# A nanobody interface on a Paenibacillus FeS cluster biogenesis protein

A tryptophan, carried on a helix beside a stretch of leucine-bearing strands, was the most distinctive residue of the site studied here. The target was an FeS cluster biogenesis domain-containing protein from Paenibacillus, possibly a single domain of it, and the binder was a nanobody of 117 residues. Every structure and effect on binding described here was computed by a predictive model, and none was measured.

Target sequence: MKLSVDKHAAELYIREMGLAAGDALRIFVRLGGCGSVQPGLSLGIMKEVPRDPGIEQVVEGVRFYMEKDNLWYLDNRDLYVRYDGSEDDVYFDVQ

Starting nanobody: EVQLVESGGGLVQPGGSLRLSCAASGGISDDLVLGWFRQAPGKEREFVAAIRFSDGTTAYADSVKGRFTISADNSKNTAYLQMNSLKPEDTAVYYCAKMDEREPYDWGQGTLVTVSS

Predicted starting complex, target first:
């Protein structure tokens, strides 16, 4: 179970959220929305300092992570933060 | 800090039904989300169902969909899990959780459900 963040996805978050090196982005579970793993659940992302991270990756100087108490959402699969160049957009993919 | 009190666990035969309750008290936010997780011996804790009290949004694990129903009583800050058509593989300790997007989850003590002949 790992986190893999596409470089272009990271660049988009840095630009859109005004991030600096050393900043951290938390990927978290939300009730609602469309999810690939479980209907009725989805993932969000926010700037926040880690408390008890379970999986993480530093990309372009930014720490992307998911807290341990949210890892149940992945069901022992991998989380990819992917970039869609045709839409200039990011999306989450659990495989 | 929120307190979660679970009840309703017990021994039931396959095909039977149980209803679990989780009453929340203390530091309850405007957007209360309660969920049920379960842990069978030798396995990791797994998600079962969740409900948001403000709008009734629900989610279910695939393994329980169509057999389990989560509901809420806003006046009592209580979530209910109606478990029908129970199978031996549903045997676990069931934990209530206050699921928060910004804070660590709060957990109940757990209630044992045993499905056995």
């Amino acid at each position: 179970m790992k986190l893999s963040v596409d470089k272009h996805a990271a660049e988009l978050y840095i630009r859109e959220m005004g991030l600096a090196a050393g900043d951290a982005l938390r990927i978290f579970v939300r009730l609602g929305g469309c999810g690939s793993v479980q209907p009725g659940l989805s993932l969000g992302i926010m700037k926040e300092v880690p408390r008890d991270p379970g999986i993480e990756q530093v990309v372009e100087g930014v720490r992307f992570y998911m807290e341990k108490d949210n890892l149940w959402y992945l069901d022992n699969r991998d989380l990819y933060v992917r970039y869609d160049g045709s839409e200039d957009d990011v999306y989450f993919d659990v495989q | 800090e929120v307190q979660l009190v679970e009840s309703g666990g017990g021994l039931v035969q396959p095909g039977g039904s149980l209803r679990l309750s989780c009453a929340a008290s203390g530091g309850i936010s405007d957007d209360l989300v309660l969920g049920w997780f379960r842990q069978a011996p030798g396995k990791e804790r797994e998600f079962v169902a969740a409900i948001r009290f403000s709008d009734g949004t629900t989610a279910y694990a695939d393994s329980v969909k169509g057999r389990f129903t989560i509901s809420a009583d806003n006046s009592k800050n209580t979530a209910y899990l109606q478990m029908n058509s129970l199978k031996p593989e549903d045997t676990a300790v069931y934990y209530c959780a206050k699921m928060d997007e910004r804070e660590p989850y709060d957990w109940g003590q757990g209630t044992l459900v045993t499905v056995s002949s």

Numbering is sequential along each chain and follows no antibody scheme.

In the starting model, that tryptophan, target W72, was surrounded by the binder's framework residues F37 and F47 and its CDR3 residues M99 and Y105. CDR2 lay against target L31, G40 and L41, while the rest of CDR3 ran past target R26, F28, R30, M46 and R51. In each round, a script made substitutions in the current lead, which was initially the starting nanobody, and the variant was compared with that lead.

## The flanks of CDR3 and the edge of CDR2

Round 1 introduced E101D+P104E+Y105V. Binder E101 had lain against target F28 and R30, with a backbone hydrogen bond to target R26; P104 had rested on target R51; and Y105 had contacted target D69 and W72. The combination was computed to be unfavorable. E104 formed a salt bridge with target R51 and binder A50 met target L31, but D101 no longer reached target R30, nor V105 the tryptophan. The reach lost with these shorter side chains may have outweighed the new charge pair.

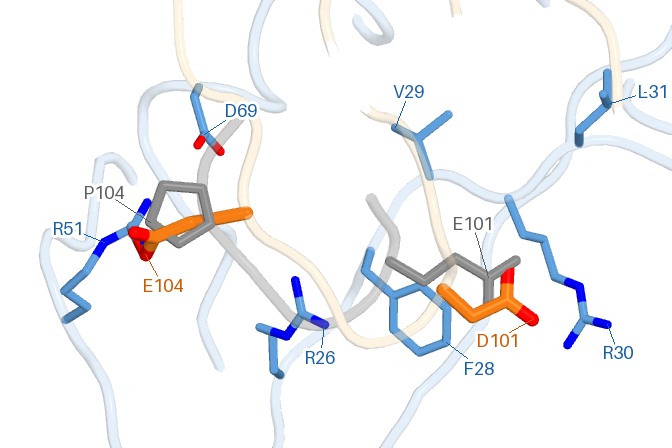
E101D+P104E near target R26, F28, R30 and R51, with old side chains in gray, new ones in orange and target residues in blue. These views use one predicted model apiece and draw its polar contacts as dashes; some don't hold up in repeat predictions, and the text doesn't count them.

Round 2 tested A59L, replacing a CDR2 alanine that sat against target G40 and L41. The calculation strongly disfavored it, and the variant could not be placed on the target with confidence. A glycine lets a partner approach the backbone closely, so there was probably room here for a methyl group but not for leucine.

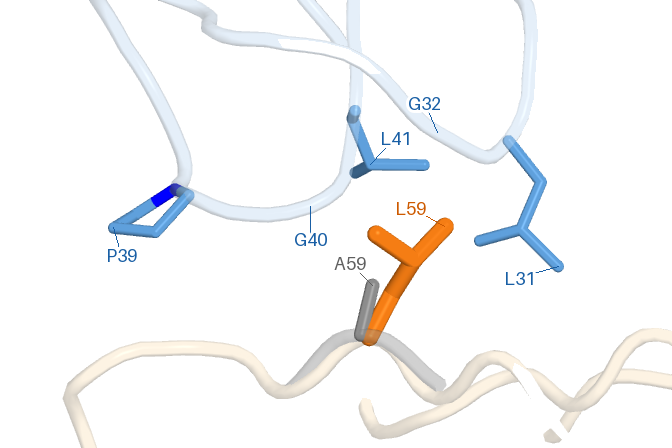
A59L beside target P39, G40 and L41, with the variant laid onto the earlier design's pose.

In round 3, T58Y+E101I+Y105K altered a threonine that only grazed target L31 and G40, together with the glutamate on target F28 and R30 and the tyrosine on target D69 and W72. The set was predicted to be highly damaging and gave no reliable binding geometry. Isoleucine cannot pair with an arginine and lysine lacks an aromatic face, but no single substitution could be held responsible.

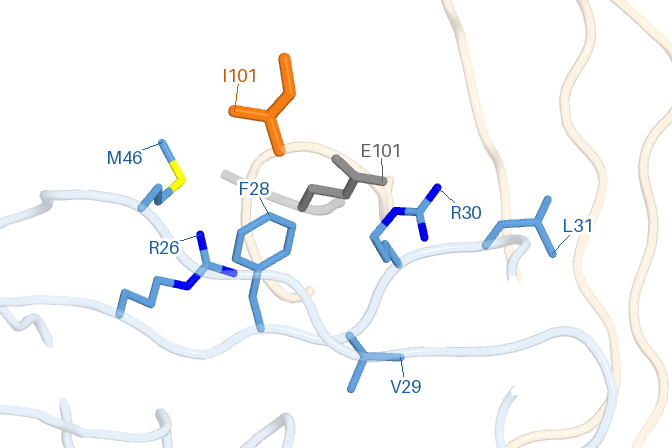
E101I near target R26, F28 and R30.

Round 4 made Y105S alone, removing the ring that lay against target D69 and W72 at a position whose backbone also hydrogen-bonded to that aspartate. This variant underperformed in silico. Serine merely brushed target R51, and binder E101 lost its packing on target F28 and R30. Although binder A50 gained contact with target L31, binder R52 and R102 came close to the like charges of target R30 and R51, respectively. The tyrosine thus appeared to help position the whole loop. The starting nanobody remained the current lead.

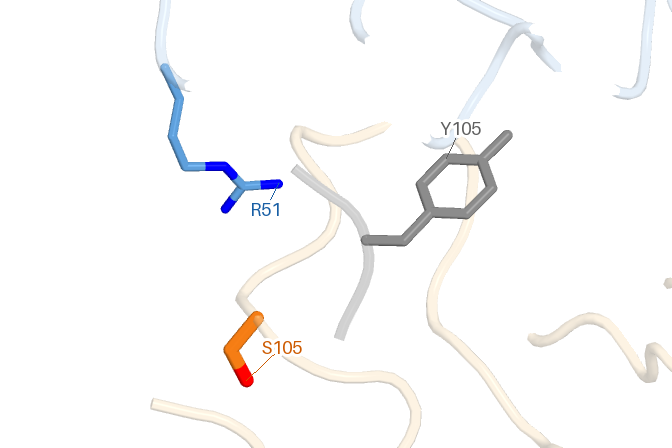
Y105S near target R51, with the old binder laid onto the new pose.

## The middle of CDR3 and the patch around target L31

Round 5 combined T58I+D100P+E103G at positions with little direct involvement. Binder T58 skimmed target L31 and G40, D100 had no consistent partner, and E103 only just reached target R51. The calculation favored the variant, which became the current lead with all three substitutions.

The new side chains explained little: I58 remained peripheral, P100 had no stable contact, and G103 lay lightly against target E48 and R51. Elsewhere, binder A50 now packed against target L31. Proline restricts a backbone whereas glycine admits unusual turns, so CDR3 may have adopted a better-fitting shape, though the contributions could not be separated.

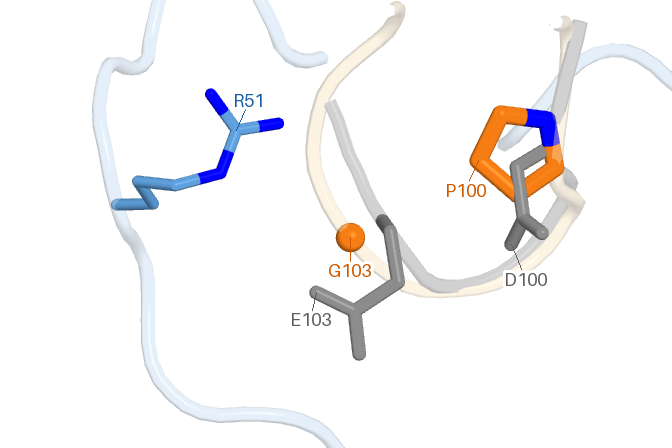
E103G+D100P near target R51.

Round 6 applied G103L to the new glycine, which was in marginal contact with target E48 and R51. The change was computed to be strongly unfavorable. Leucine made only glancing contact with target R51 and D69, which did not account for so large an effect. The loop may have needed the conformational freedom or the small size of glycine.

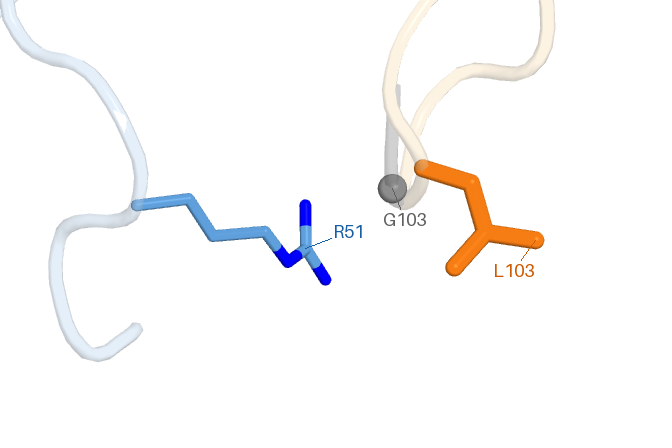
G103L near target R51.

Round 7 examined A50F, enlarging the CDR2 alanine that rested on target L31. The result underperformed the current lead in silico. Phenylalanine reached both target L31 and L41, and binder M99 also met that first leucine. However, binder T57 lost target L31, A59 lost target G40, and E101 lost target F28. The ring suited the hydrophobic surface chemically but seemed to prop its neighbors away.

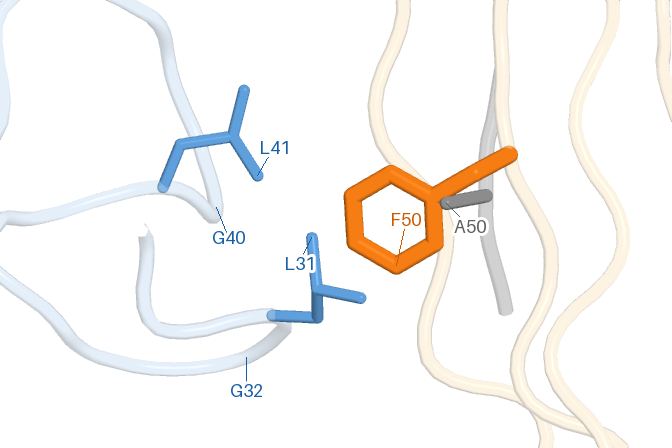
A50F among target L31, G32, G40 and L41.

Round 8 brought R52Y+P104N+Y105I. Binder R52 had hydrogen-bonded to the backbone of target L31, and P104 had lain on target R51. Y105 had bonded to target D69 through its backbone and, in this lead, to target W72 as well. The calculation weighed heavily against the combination and returned no trustworthy pose. Removing polar anchors from both CDR2 and CDR3 was a plausible cause, but their shares were unknown.

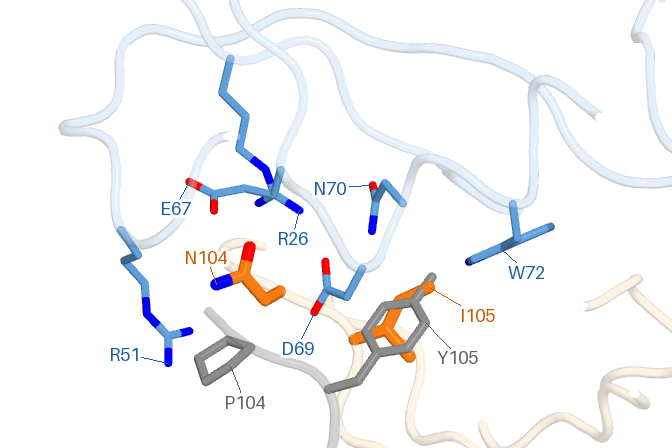
Y105I+P104N near target R51, D69, N70 and W72.

In round 9, T57I+I58T+G103E replaced the threonine that packed against target L31 and restored the starting residues at two peripheral positions, one near target L31 and G40, the other near target E48 and R51. This was predicted to be damaging. I57 only skirted target L31 and G32, and T58 and E103 stayed at the margins, although binder V33 gained packing on target L31. Either the looser contact at position 57 or the loss of glycine could have contributed. The variant retained P100, suggesting that proline alone did not secure the earlier gain.

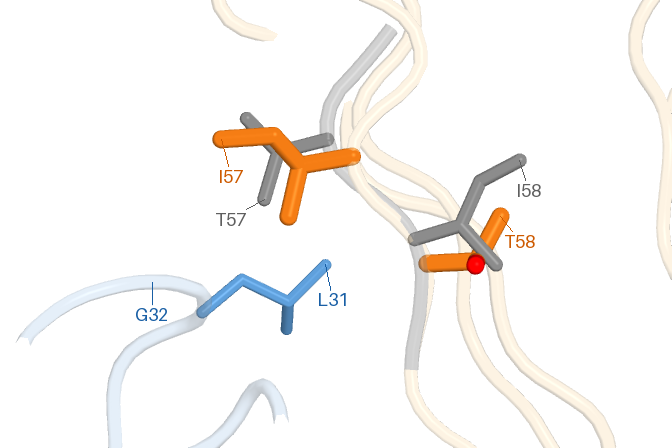
T57I+I58T beside target L31 and G32.

Round 10 tried G103M at the glycine bordering target E48 and R51. It underperformed in silico by a wide margin. Methionine scarcely engaged target R51, and binder A50 lost its contact with target L31. A flexible, unbranched side chain had fared like leucine, strengthening the inference that the loop needed glycine itself. The round 5 design remained the current lead.

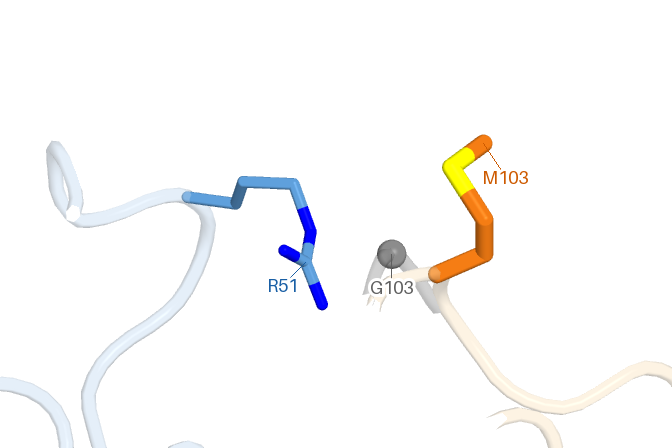
G103M near target R51.

## The charged rim and its hydrophobic neighbors

Round 11 made R102S, exchanging an arginine that lay on target M46 and, in this lead, formed a salt bridge with target E48. The substitution was predicted to be advantageous and was carried forward. Serine kept the contact with target M46 and hydrogen-bonded to target E48, which also gained a bond to the backbone of binder G103. The short side chain probably let the loop settle closer, and it removed a positive charge from an arginine-rich neighborhood.

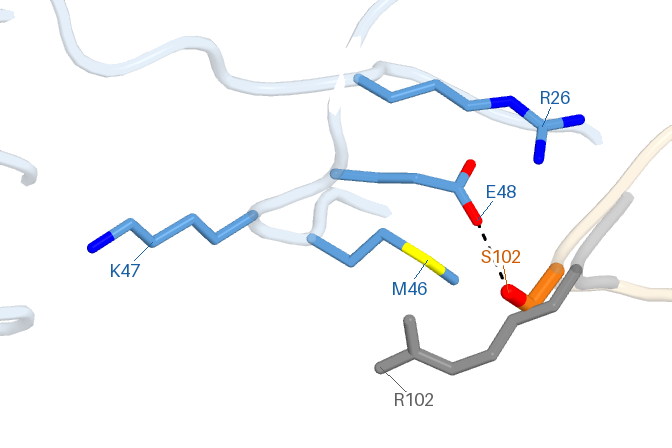
R102S near target R26, M46, K47 and E48.

Round 12 repeated A50F on the new lead, where the alanine still contacted target L31. This time it was computed to be strongly unfavorable. The ring again spanned target L31 and L41, and binder Y105 gained a hydrogen bond to target N70. Against this, binder F47 lost target L41, T57 lost target L31, and A59 lost target G40. The recurring displacement of neighbors pointed to crowding.

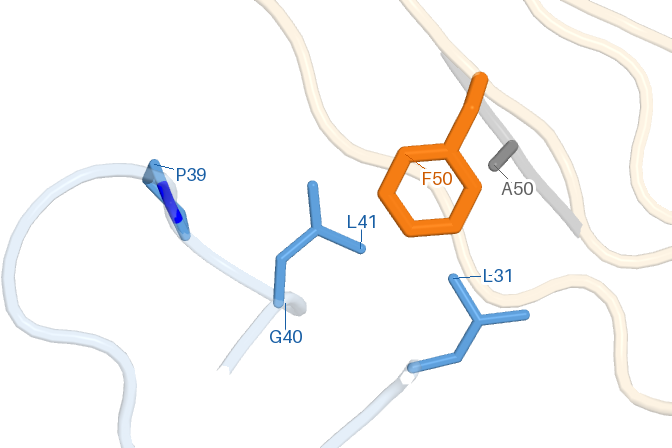
A50F among target L31, P39, G40 and L41.

Round 13 combined V33I+S102R+G103D. Binder V33, in CDR1, had been just within reach of target L31; S102 had rested on target M46; and both S102 and the G103 backbone had bonded to target E48. The variant was strongly disfavored by the calculation. I33 packed against target L31 and binder E44 bonded to target N76, but the bonds to target E48 disappeared. R102 kept target M46 and made a backbone bond to target R51, while D103 hardly engaged the surface. Disruption of this turn was the likeliest explanation, although V33I was never tested alone.

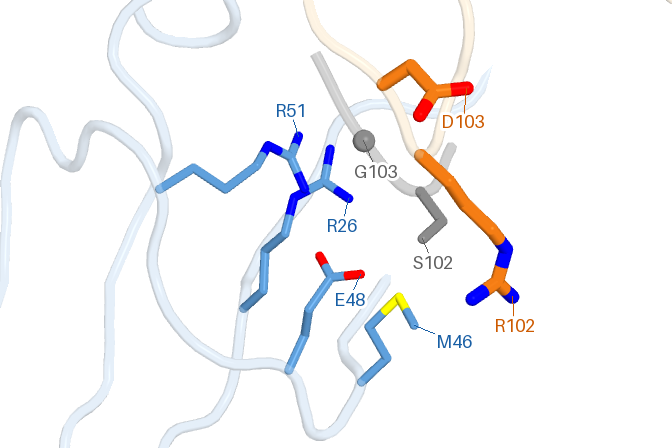
S102R+G103D near target R26, M46, E48 and R51.

Round 14 placed G103P at the glycine whose backbone bonded to target E48. The predicted damage was large. Proline packed against target R51 and binder V33 against target L31, but binder S102 lost its bond to target E48, P104 lost target R51, and E101 lost target F28. Binder R52 also approached the like charge of target R30. Proline has a constrained backbone and no amide hydrogen, so it probably could not reproduce the glycine turn.

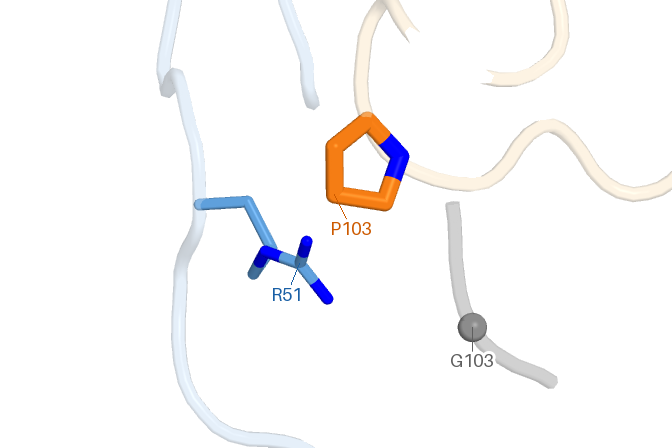
G103P near target R51, with the old binder laid onto the new pose.

Round 15 tested P104Q, replacing the proline that lay against target R51. This variant outperformed the current lead in silico and took its place. Glutamine packed against the same arginine, so the contacts offered no clear explanation. A freer backbone, or a polar side chain better suited to this charged rim, may have helped.

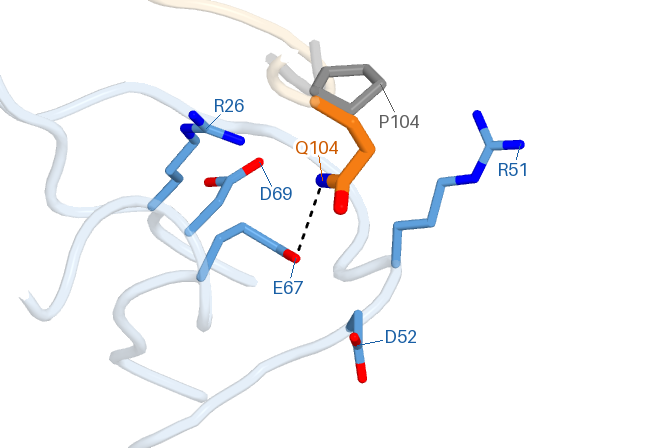
P104Q near target R26, R51, D52, E67 and D69.

Round 16 introduced I51L+R52N+Y105S. Binder I51 had been at the fringe of target L31, R52 had bonded to that leucine's backbone, and Y105 had engaged target D69 and W72. The set was computed to be highly unfavorable. L51 and N52 only grazed target L31, and S105 had no lasting partner. Binder M99 lost target W72, and E101 lost its packing on target F28 and R30. New contacts from binder V33, P100 and S102 to target L31, F28 and R51, respectively, evidently did not compensate. The losses resembled those of Y105S alone, perhaps compounded by the missing CDR2 hydrogen bond.

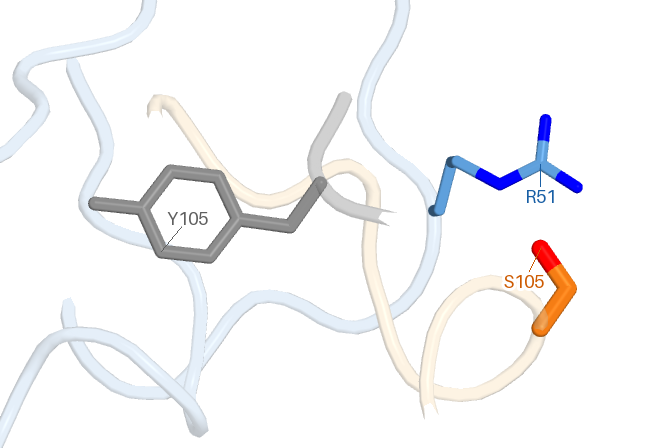
Y105S near target R51, with the old binder laid onto the new pose.

## The interface as a whole

The best design was that of round 15, carrying T58I+D100P+R102S+E103G+P104Q. It far outperformed the starting nanobody in silico, and its interface was modelled with confidence.

Final nanobody: EVQLVESGGGLVQPGGSLRLSCAASGGISDDLVLGWFRQAPGKEREFVAAIRFSDGTIAYADSVKGRFTISADNSKNTAYLQMNSLKPEDTAVYYCAKMPESGQYDWGQGTLVTVSS

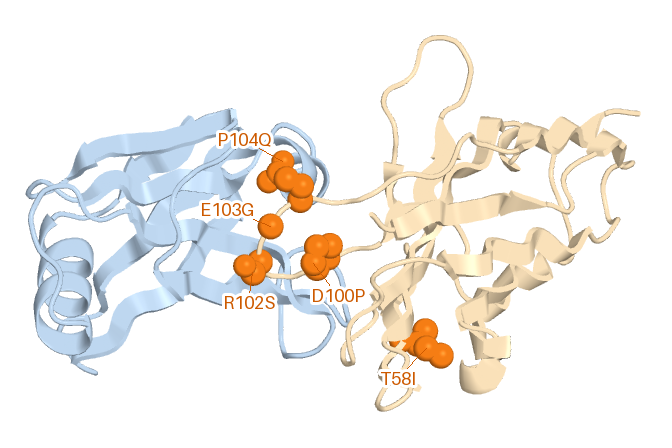
The whole final complex, with the target in pale blue, the binder in pale orange and the side chains that differ from the start as orange spheres.

The predictions favored keeping target W72 surrounded by binder F37, F47 and M99, which were never varied, and by a tyrosine at position 105 that also engaged target D69. Every variant lacking that tyrosine fared worse. Against target L31, G40 and L41, they favored small residues, with alanine at binder positions 50 and 59. Binder T57 and R52 were also retained there, as was E101, which bridged to target R30 and packed on target F28, although these positions were only varied in combination.

Along target M46, E48 and R51, the calculations preferred a short hydrogen-bonding serine at binder position 102, glutamine at 104 and, between them, a glycine whose backbone bonded to target R26 and E48. Binder I58 and P100 accompanied a gain without being individually credited. The changes to avoid, on these predictions, were bulk at positions 50 and 59, loss of the ring at 105, a return to arginine at 102, and replacement of glycine at 103, even where a substitution created a new contact.